Side-chain swaps in a nanobody designed against a DUF4258 domain-containing protein

Target, a DUF4258 domain-containing protein from Burkholderiaceae: MTTNRDWEALIHKIAQGGGRVEFTDHAWKQMDARDISSSMAMDTLRNGRIIRPPQVNDATGETKCRMEHYCAGEEVRVVVAVTGTGANTAVVITAFTTSE

Starting nanobody (VHH), numbered sequentially along the chain: EVQLVESGGGLVQAGGSLGLSCSASGLVSSIIFMGWYRQAPGKQREFVARIFRDGETKYADTVKGRFTISRDNAKNTVYLQMNSLKPEDTAVYYCSSGDRYGDPYWGQGTLVTVSS

Folding the sequences together gives this model.
Amino acid sequence: MTTNRDWEALIHKIAQGGGRVEFTDHAWKQMDARDISSSMAMDTLRNGRIIRPPQVNDATGETKCRMEHYCAGEEVRVVVAVTGTGANTAVVITAFTTSE
Amino acid sequence: EVQLVESGGGLVQAGGSLGLSCSASGLVSSIIFMGWYRQAPGKQREFVARIFRDGETKYADTVKGRFTISRDNAKNTVYLQMNSLKPEDTAVYYCSSGDRYGDPYWGQGTLVTVSS
């Protein structure tokens, strides 16, 4: 059984240089609207925690993880997708803060 | 890796118009958006306009209705048409882009001076 810590470790490894992080057009638009820099998003992927259980999509084989990190006075959250525990690419889907 | 080169800056009288262009070269297929920022002397750099590869545009409130961003996808070039220019539009205008890997790119800047 893959735990939150297993997914967290995979995403940390990918973001710290063990793989590749990609951003969707949607992710860029959401980050732009919310004043979240790519640096803040990458910091969240490198150093963040997974608190909520990841969502596995059986139809696509995609697992969506929500990484959370306190950065520059805000709790930054990044939703990132990987295709299994052997993935070397993580795709940023969106990012947001909880300042509301 | 992407290189951005701006052109079209210059001196213009208040109420006038000026067009800027920015050409991208290198790994242009990875670009998700291109746009413009500006920095006036003694001020922080501020957003002006952005165009995403799907054609969606965004503008700073201070330029809406006066500035228009457009893109020629075949030439990997974006344009900023600036109309009804004001002295407060005086700044160095920087072309910017973001790619699918999260890397920001910046041009060297082009000076726009709007005289009263």
């Amino acid at each position: 059984m893959t735990t939150n810590r297993d997914w967290e470790a995979l995403i940390h490894k990918i973001a710290q240089g063990g793989g590749r992080v990609e951003f969707t057009d949607h992710a860029w638009k959401q980050m732009d609207a919310r004043d979240i820099s790519s640096s803040m998003a990458m910091d969240t992927l490198r150093n963040g925690r997974i608190i909520r259980p990841p969502q596995v999509n059986d139809a696509t084989g995609e697992t969506k993880c929500r990484m959370e990190h306190y950065c520059a006075g805000e709790e930054v959250r990044v939703v990132v997708a990987v295709t299994g525990t052997g993935a070397n690419t993580a795709v940023v889907i969106t990012a947001f803060t909880t300042s509301e | 890796e992407v290189q951005l080169v701006e052109s079209g800056g210059g001196l213009v009288q208040a109420g006038g118009s000026l067009g800027l262009s920015c050409s991208a070269s290198g790994l242009v297929s990875s670009i998700i958006f291109m746009g413009w920022y500006r920095q006036a002397p003694g001020k922080q750099r501020e957003f002006v306009a952005r165009i995403f590869r799907d054609g969606e545009t965004k503008y700073a409130d201070t330029v809406k209705g006066r500035f228009t961003i457009s893109r020629d996808n075949a030439k990997n070039t974006v344009y900023l048409q600036m109309n009804s220019l004001k002295p407060e539009d005086t700044a160095v205008y920087y072309c910017s882009s973001g790619d699918r890997y999260g890397d920001p790119y910046w041009g060297q800047g082009t000076l726009v001076t709007v005289s009263s």

All structures and effects on binding described here were computational predictions, not measurements.

With F52D and R53I in CDR2, the binder ended up with far weaker predicted binding than the starting design, which remained the current lead. F52 had rested against target W28 and K29, while R53 had formed a salt bridge with target D25. The variant could not be placed reliably on the target, plausibly because it lost both an aromatic surface and a complementary charge.

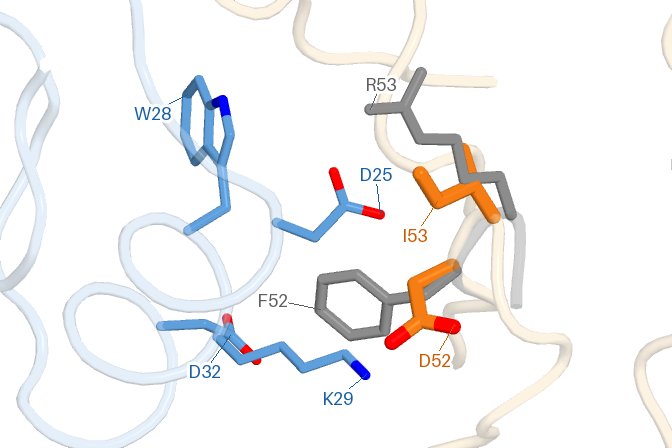
F52D and R53I overlaid on the earlier pose near target D25, W28, K29 and D32, with old side chains gray, new ones orange and target residues blue. Each close-up shows one of several predicted models, with close polar atoms joined by dashes; the discussion ignores those that don't recur across predictions.

F33W, in CDR1, was judged to make little difference to predicted binding and was not retained. Both phenylalanine and tryptophan lay against target W28. The site evidently had room for the larger ring, but that ring found no additional partner.

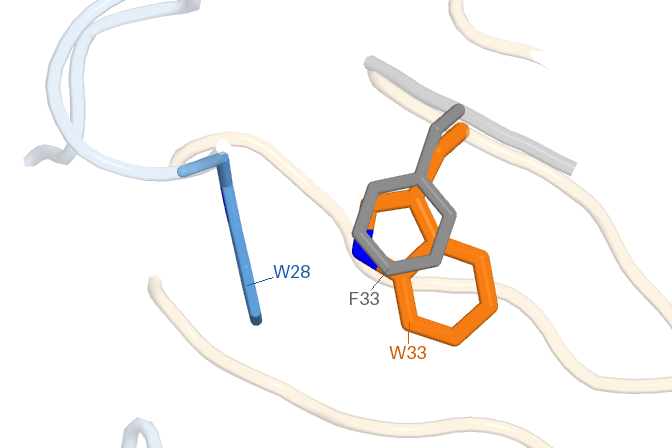
F33W beside target W28.

When edited by E56S, R100T and Y101W, the binder was expected to bind far less strongly. E56 in CDR2 had paired with target K29. In CDR3, R100 had made a backbone-to-backbone hydrogen bond with target F23, and Y101 had lain against target R20 and E22. No dependable pose emerged. Serine could not replace the charge of E56, although the CDR3 swaps may have mattered as much.

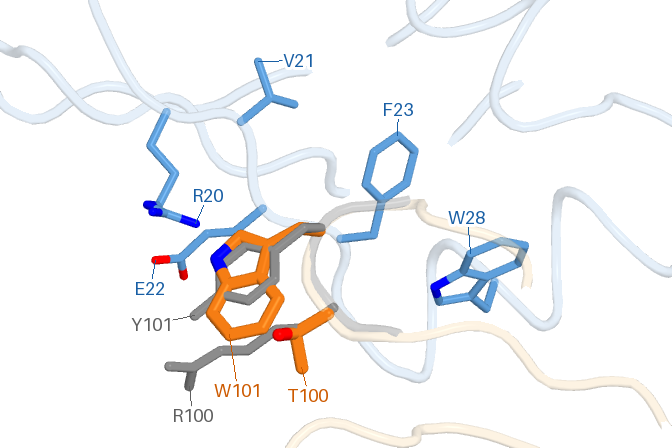
Y101W and R100T with target R20, V21, E22, F23 and W28.

The combination I32Y, R53H and D54K was probably much looser than the current lead, by prediction, and its placement was uncertain. Binder I32, in CDR1, had nestled against target D25 and W28, while R53 and D54 had formed salt bridges with target D25 and K29, respectively. Histidine is mostly uncharged at neutral pH, and lysine at 54 could have turned an attraction into a repulsion.

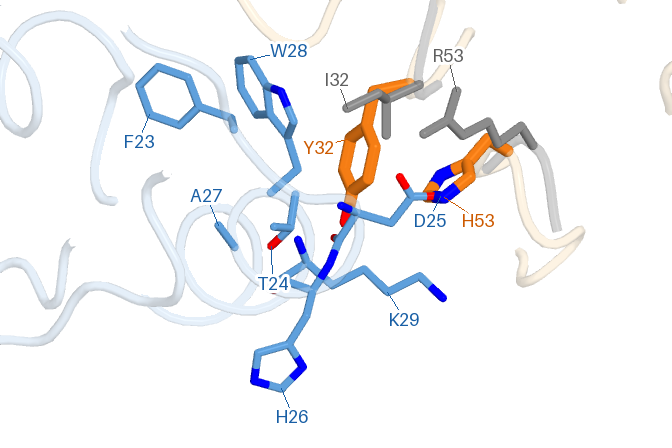
I32Y and R53H overlaid on the earlier pose, with target residues F23 through K29.

The binder was next altered by I32K and D54A. Its predicted grip was greatly loosened, and no binding arrangement could be trusted. Lysine put a charge where a compact hydrophobic group had met target W28, and alanine removed the carboxylate that had paired with target K29. Either change could have been responsible.

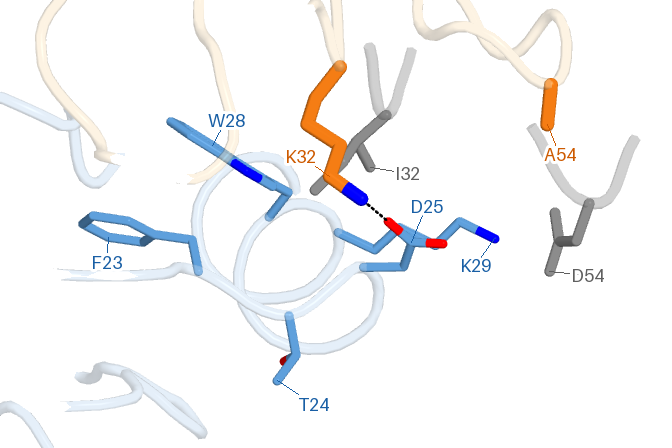
I32K and D54A with target F23, T24, D25, W28 and K29.

As a variant of the current lead, I32V with K58M and R100K was a weaker predicted binder. Binder V32 still lay against target D25 and W28, and K100 kept the backbone bond to target F23. M58 in CDR2, like the lysine before it, only grazed target D32. These largely unchanged contacts did not explain the decline.

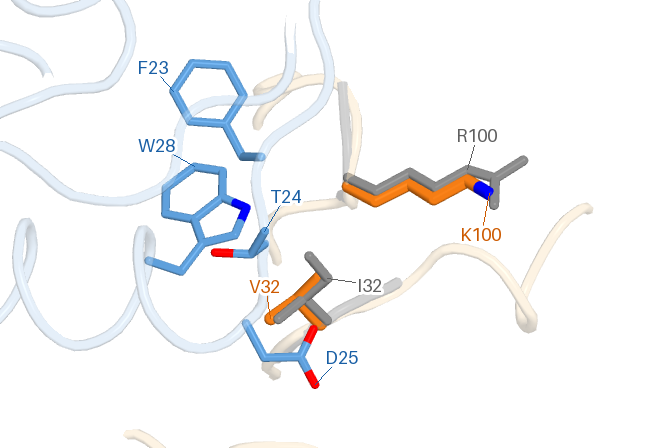
R100K and I32V with target F23, T24, D25 and W28.

As for F52I, D54V and D99G, predicted binding ended up far worse, with the pose unresolved. The swaps removed the ring against target W28 and K29 and the acid paired with K29. D99 in CDR3 had bonded to target W28 through the backbone, which glycine could do in principle, but the added flexibility may have unsettled the loop.

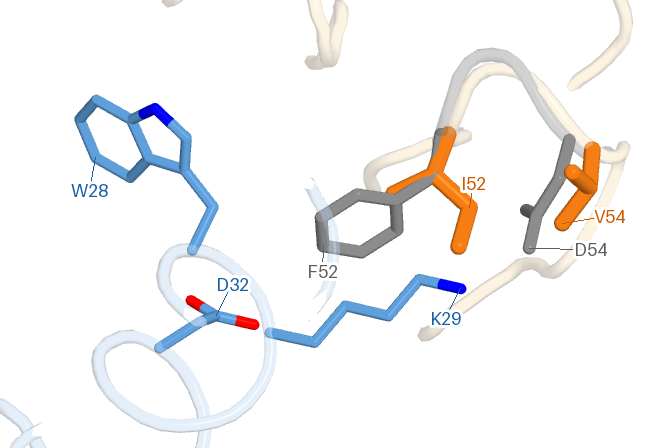
F52I and D54V overlaid on the earlier pose near target W28, K29 and D32.

V28T, F33P and Y101W together amounted to a large predicted loss and left the binder's position in doubt. Binder V28, in CDR1, had made no consistent contact with the target. Proline at 33 removed a ring from target W28 and constrained the backbone, while tryptophan at 101 added bulk where tyrosine had met target R20 and E22. Their separate effects could not be distinguished.

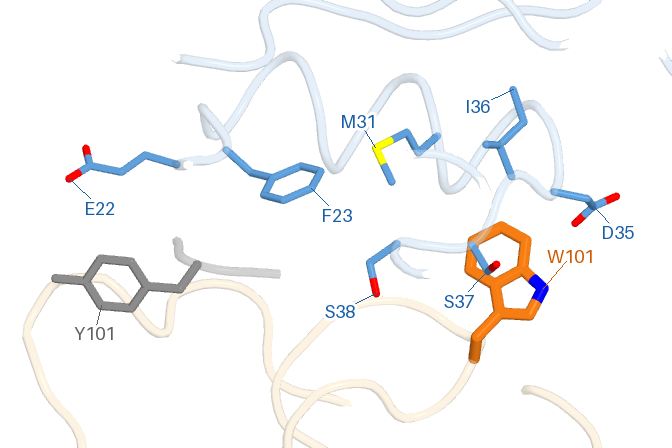
Y101W overlaid on the earlier pose, with target E22, F23, M31 and D35 through S38.

Carrying I32V, F52L and R100Y, the binder was predicted to hold the target far less strongly, and no convincing complex formed. Binder I32 and F52 had both touched target W28, so valine and leucine may have thinned the cover over its indole ring. Tyrosine also replaced a flexible, positive side chain at the position that had bonded to the backbone of target F23.

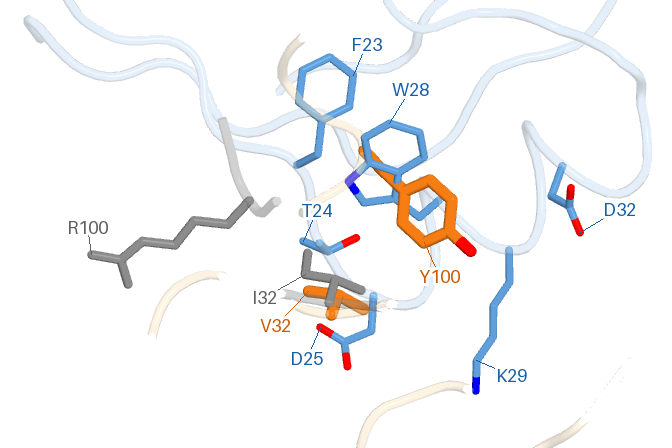
R100Y and I32V overlaid on the earlier pose, with target F23, T24, D25, W28, K29 and D32.

The pair I32N and R100Y was modelled as probably much looser than the current lead, without a reliable pose. Asparagine is close to isoleucine in size but polar, and presumably suited the surface of target W28 less well. R100Y was again accompanied by another swap, so its own cost remained unknown.

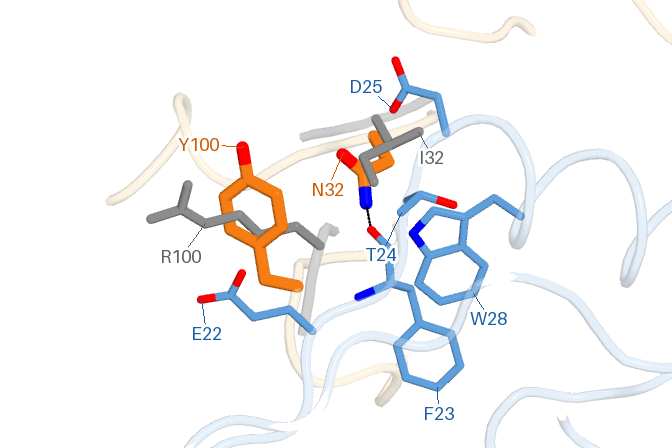
R100Y and I32N with target E22 through D25 and W28.

The swaps F33N and F52L were then applied. The computed grip was sharply loosened, and the binder's placement became uncertain. Both phenylalanines had lain against target W28, and F52 had also covered target K29. Replacing them with a small amide and a branched aliphatic group probably removed much of the close packing on this helix.

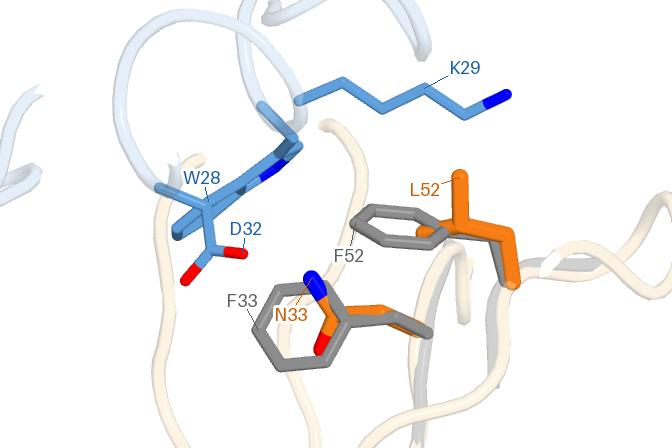
F52L and F33N overlaid on the earlier pose near target W28, K29 and D32.

The variant bearing F33P, R100L and Y101W was a far weaker predicted binder and lacked a credible pose. It disturbed both the CDR1 contact with target W28 and the CDR3 segment running along target R20, E22 and F23. Y101W had repeatedly appeared in poor variants, but always alongside other potentially damaging swaps.

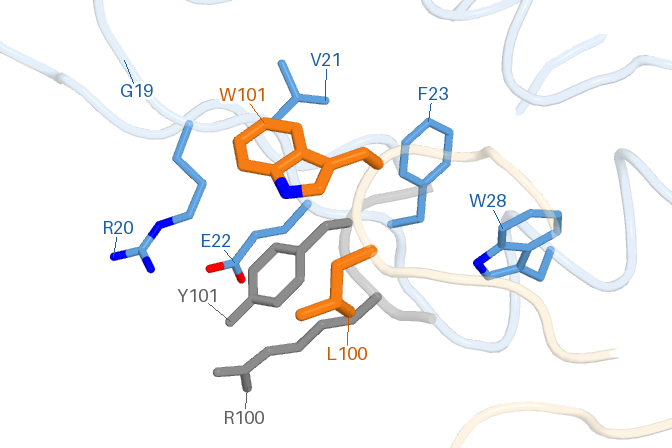
Y101W and R100L overlaid on the earlier pose, with target G19 through F23 and W28.

With R50L, R53Y and P104V, the binder ended up with weaker predicted binding, although it kept a defined pose. R50 in CDR2 had formed a salt bridge with target D32, which leucine merely brushed. Y53 lost steady contact with the target, giving up the salt bridge to D25. In CDR3, P104 had lightly touched target S38, and valine skimmed both S38 and W28. The lost charge pairs were the likeliest cause.

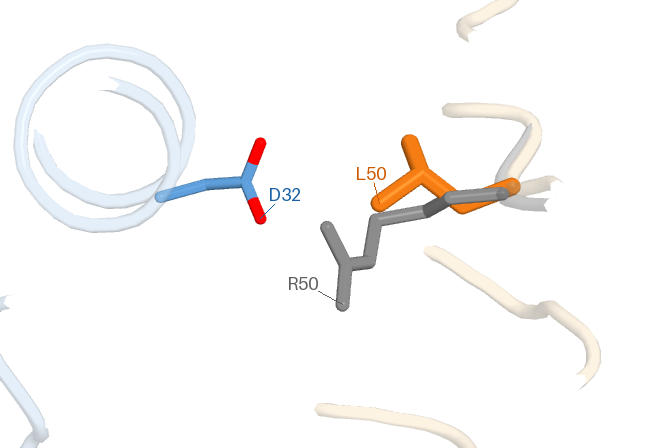
R50L beside target D32.

D54W, R100K and Y101Q were assessed as a large loss for predicted binding, and the pose could not be established. Tryptophan removed the charge that had faced target K29, and glutamine removed the ring from target R20 and E22. Lysine at 100 had earlier preserved the backbone bond to target F23, making it the least obvious suspect.

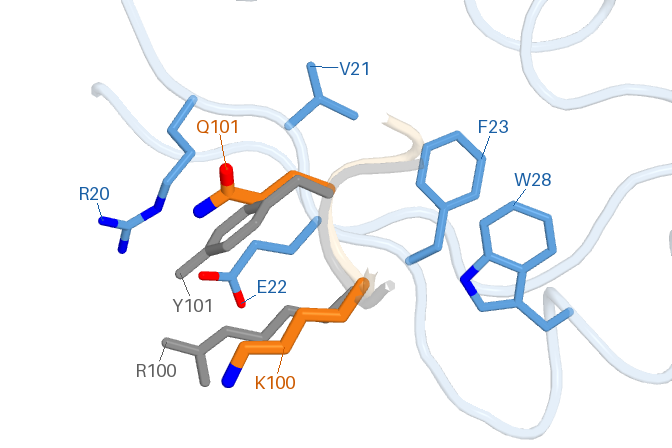
Y101Q and R100K with target R20 through F23 and W28.

Edited by F52L alone, the binder was expected to bind far less strongly and could no longer be positioned with confidence. Leucine is hydrophobic too, so the result suggested that target W28 and K29 called for the broad, flat face of an aromatic ring. This swap could by itself have accounted for the poor showing of the earlier variants containing it.

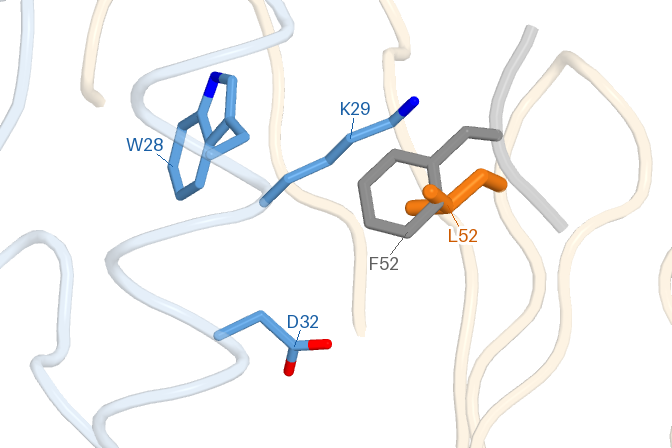
F52L with target W28, K29 and D32.

The set F33W, F52Y and R100K was predicted to be probably tighter than the current lead, and replaced it. Y52 kept the ring against target W28 and K29 and gained a hydrogen bond to target D32. W33 still met target W28, and K100 still bonded to the backbone of target F23. Since F33W alone had been neutral, the new hydroxyl was an attractive explanation, but F52Y was not tested separately.

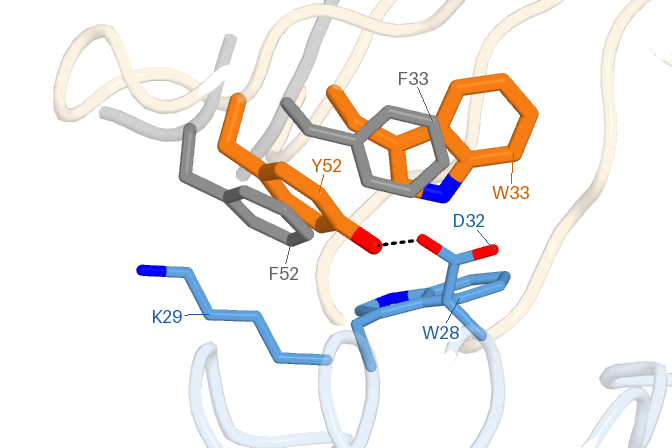
F52Y and F33W with target W28, K29 and D32.

This design was then altered by D103N in CDR3. Its predicted grip was tightened, and it became the current lead. Neither aspartate nor asparagine touched the target consistently, so the contacts did not account for the gain. Removing a negative charge may have acted indirectly, through loop conformation or longer-range electrostatics.

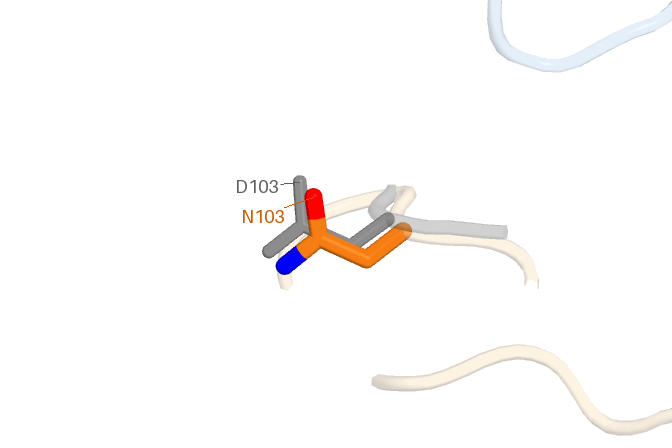
D103N, with no target residue close enough to be drawn.

As a variant of that lead, Y52V with D54L and K58R was a far weaker predicted binder, with no trustworthy pose, and was discarded. Valine offered neither the ring against target K29 nor the hydrogen bond to target D32, and leucine could not form a salt bridge with K29. K58 had by then formed its own salt bridge with target D32. Arginine conserved that charge, but its effect could not be separated from the others.

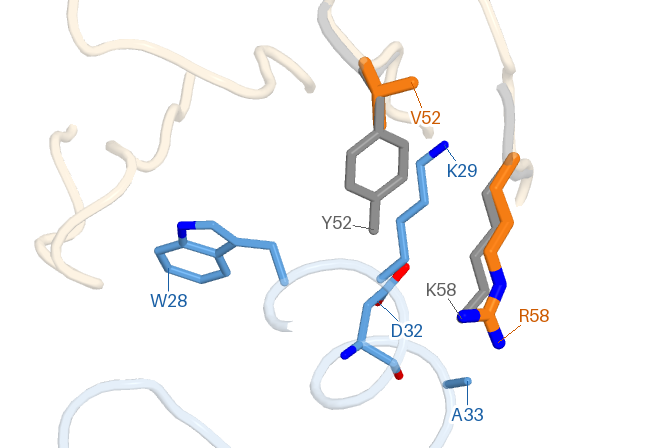
Y52V and K58R overlaid on the earlier pose, with target W28, K29, D32 and A33.

As for Y101F and P104Y, the binder ended up with stronger predicted binding, and both swaps were kept. F101 lay against target R20 and E22 as tyrosine had, suggesting that the hydroxyl was dispensable. Whereas P104 had only brushed target S38, Y104 settled against target W28 and S38 and formed a hydrogen bond to the S38 backbone. These added contacts plausibly supplied the gain, although neither swap was isolated.

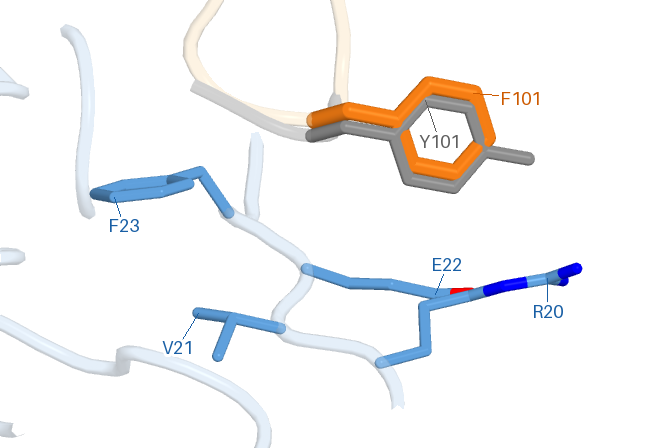
Y101F with target R20 through F23.

The best design overall carried F33W, F52Y, R100K, Y101F, D103N and Y104 in place of P104. It had a confidently modelled interface and far better predicted binding than the start. Its sequence was: EVQLVESGGGLVQAGGSLGLSCSASGLVSSIIWMGWYRQAPGKQREFVARIYRDGETKYADTVKGRFTISRDNAKNTVYLQMNSLKPEDTAVYYCSSGDKFGNYYWGQGTLVTVSS

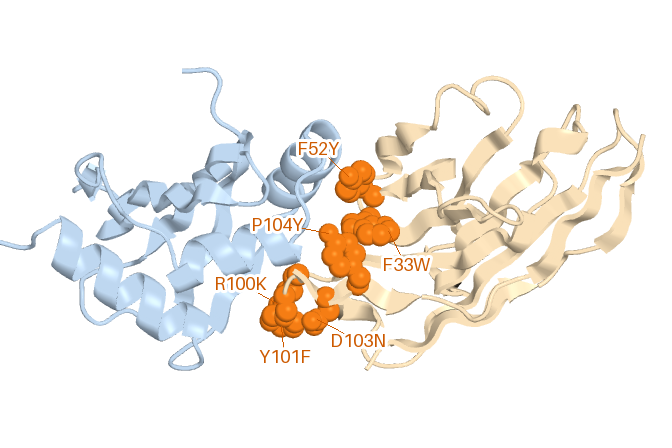
The whole final complex, with the target pale blue, the binder pale orange and side chains differing from the start as orange spheres.

Overall, the predictions favored hydrophobic and aromatic cover for target W28, supplied by binder I32, phenylalanine or tryptophan at 33, an aromatic ring at 52 and tyrosine at 104. The evidence was clearest at 52, where leucine alone was severely damaging and tyrosine also reached target D32. Around this core, they favored complementary charges: binder R50 and K58 for target D32, R53 for target D25, and D54 and E56 for target K29.

In CDR3, the preferred designs kept backbone hydrogen bonds from binder 99, 100 and 102 to target W28, F23 and S38, respectively. They had a long basic side chain at 100, a six-membered ring at 101 against target R20 and E22, and asparagine rather than aspartate at 103. The predictions argued against non-aromatic residues at 52. They also disfavored replacing I32, putting proline or asparagine at 33, using tryptophan or glutamine at 101, and neutralizing or reversing the paired charges, although those warnings rested on combined swaps.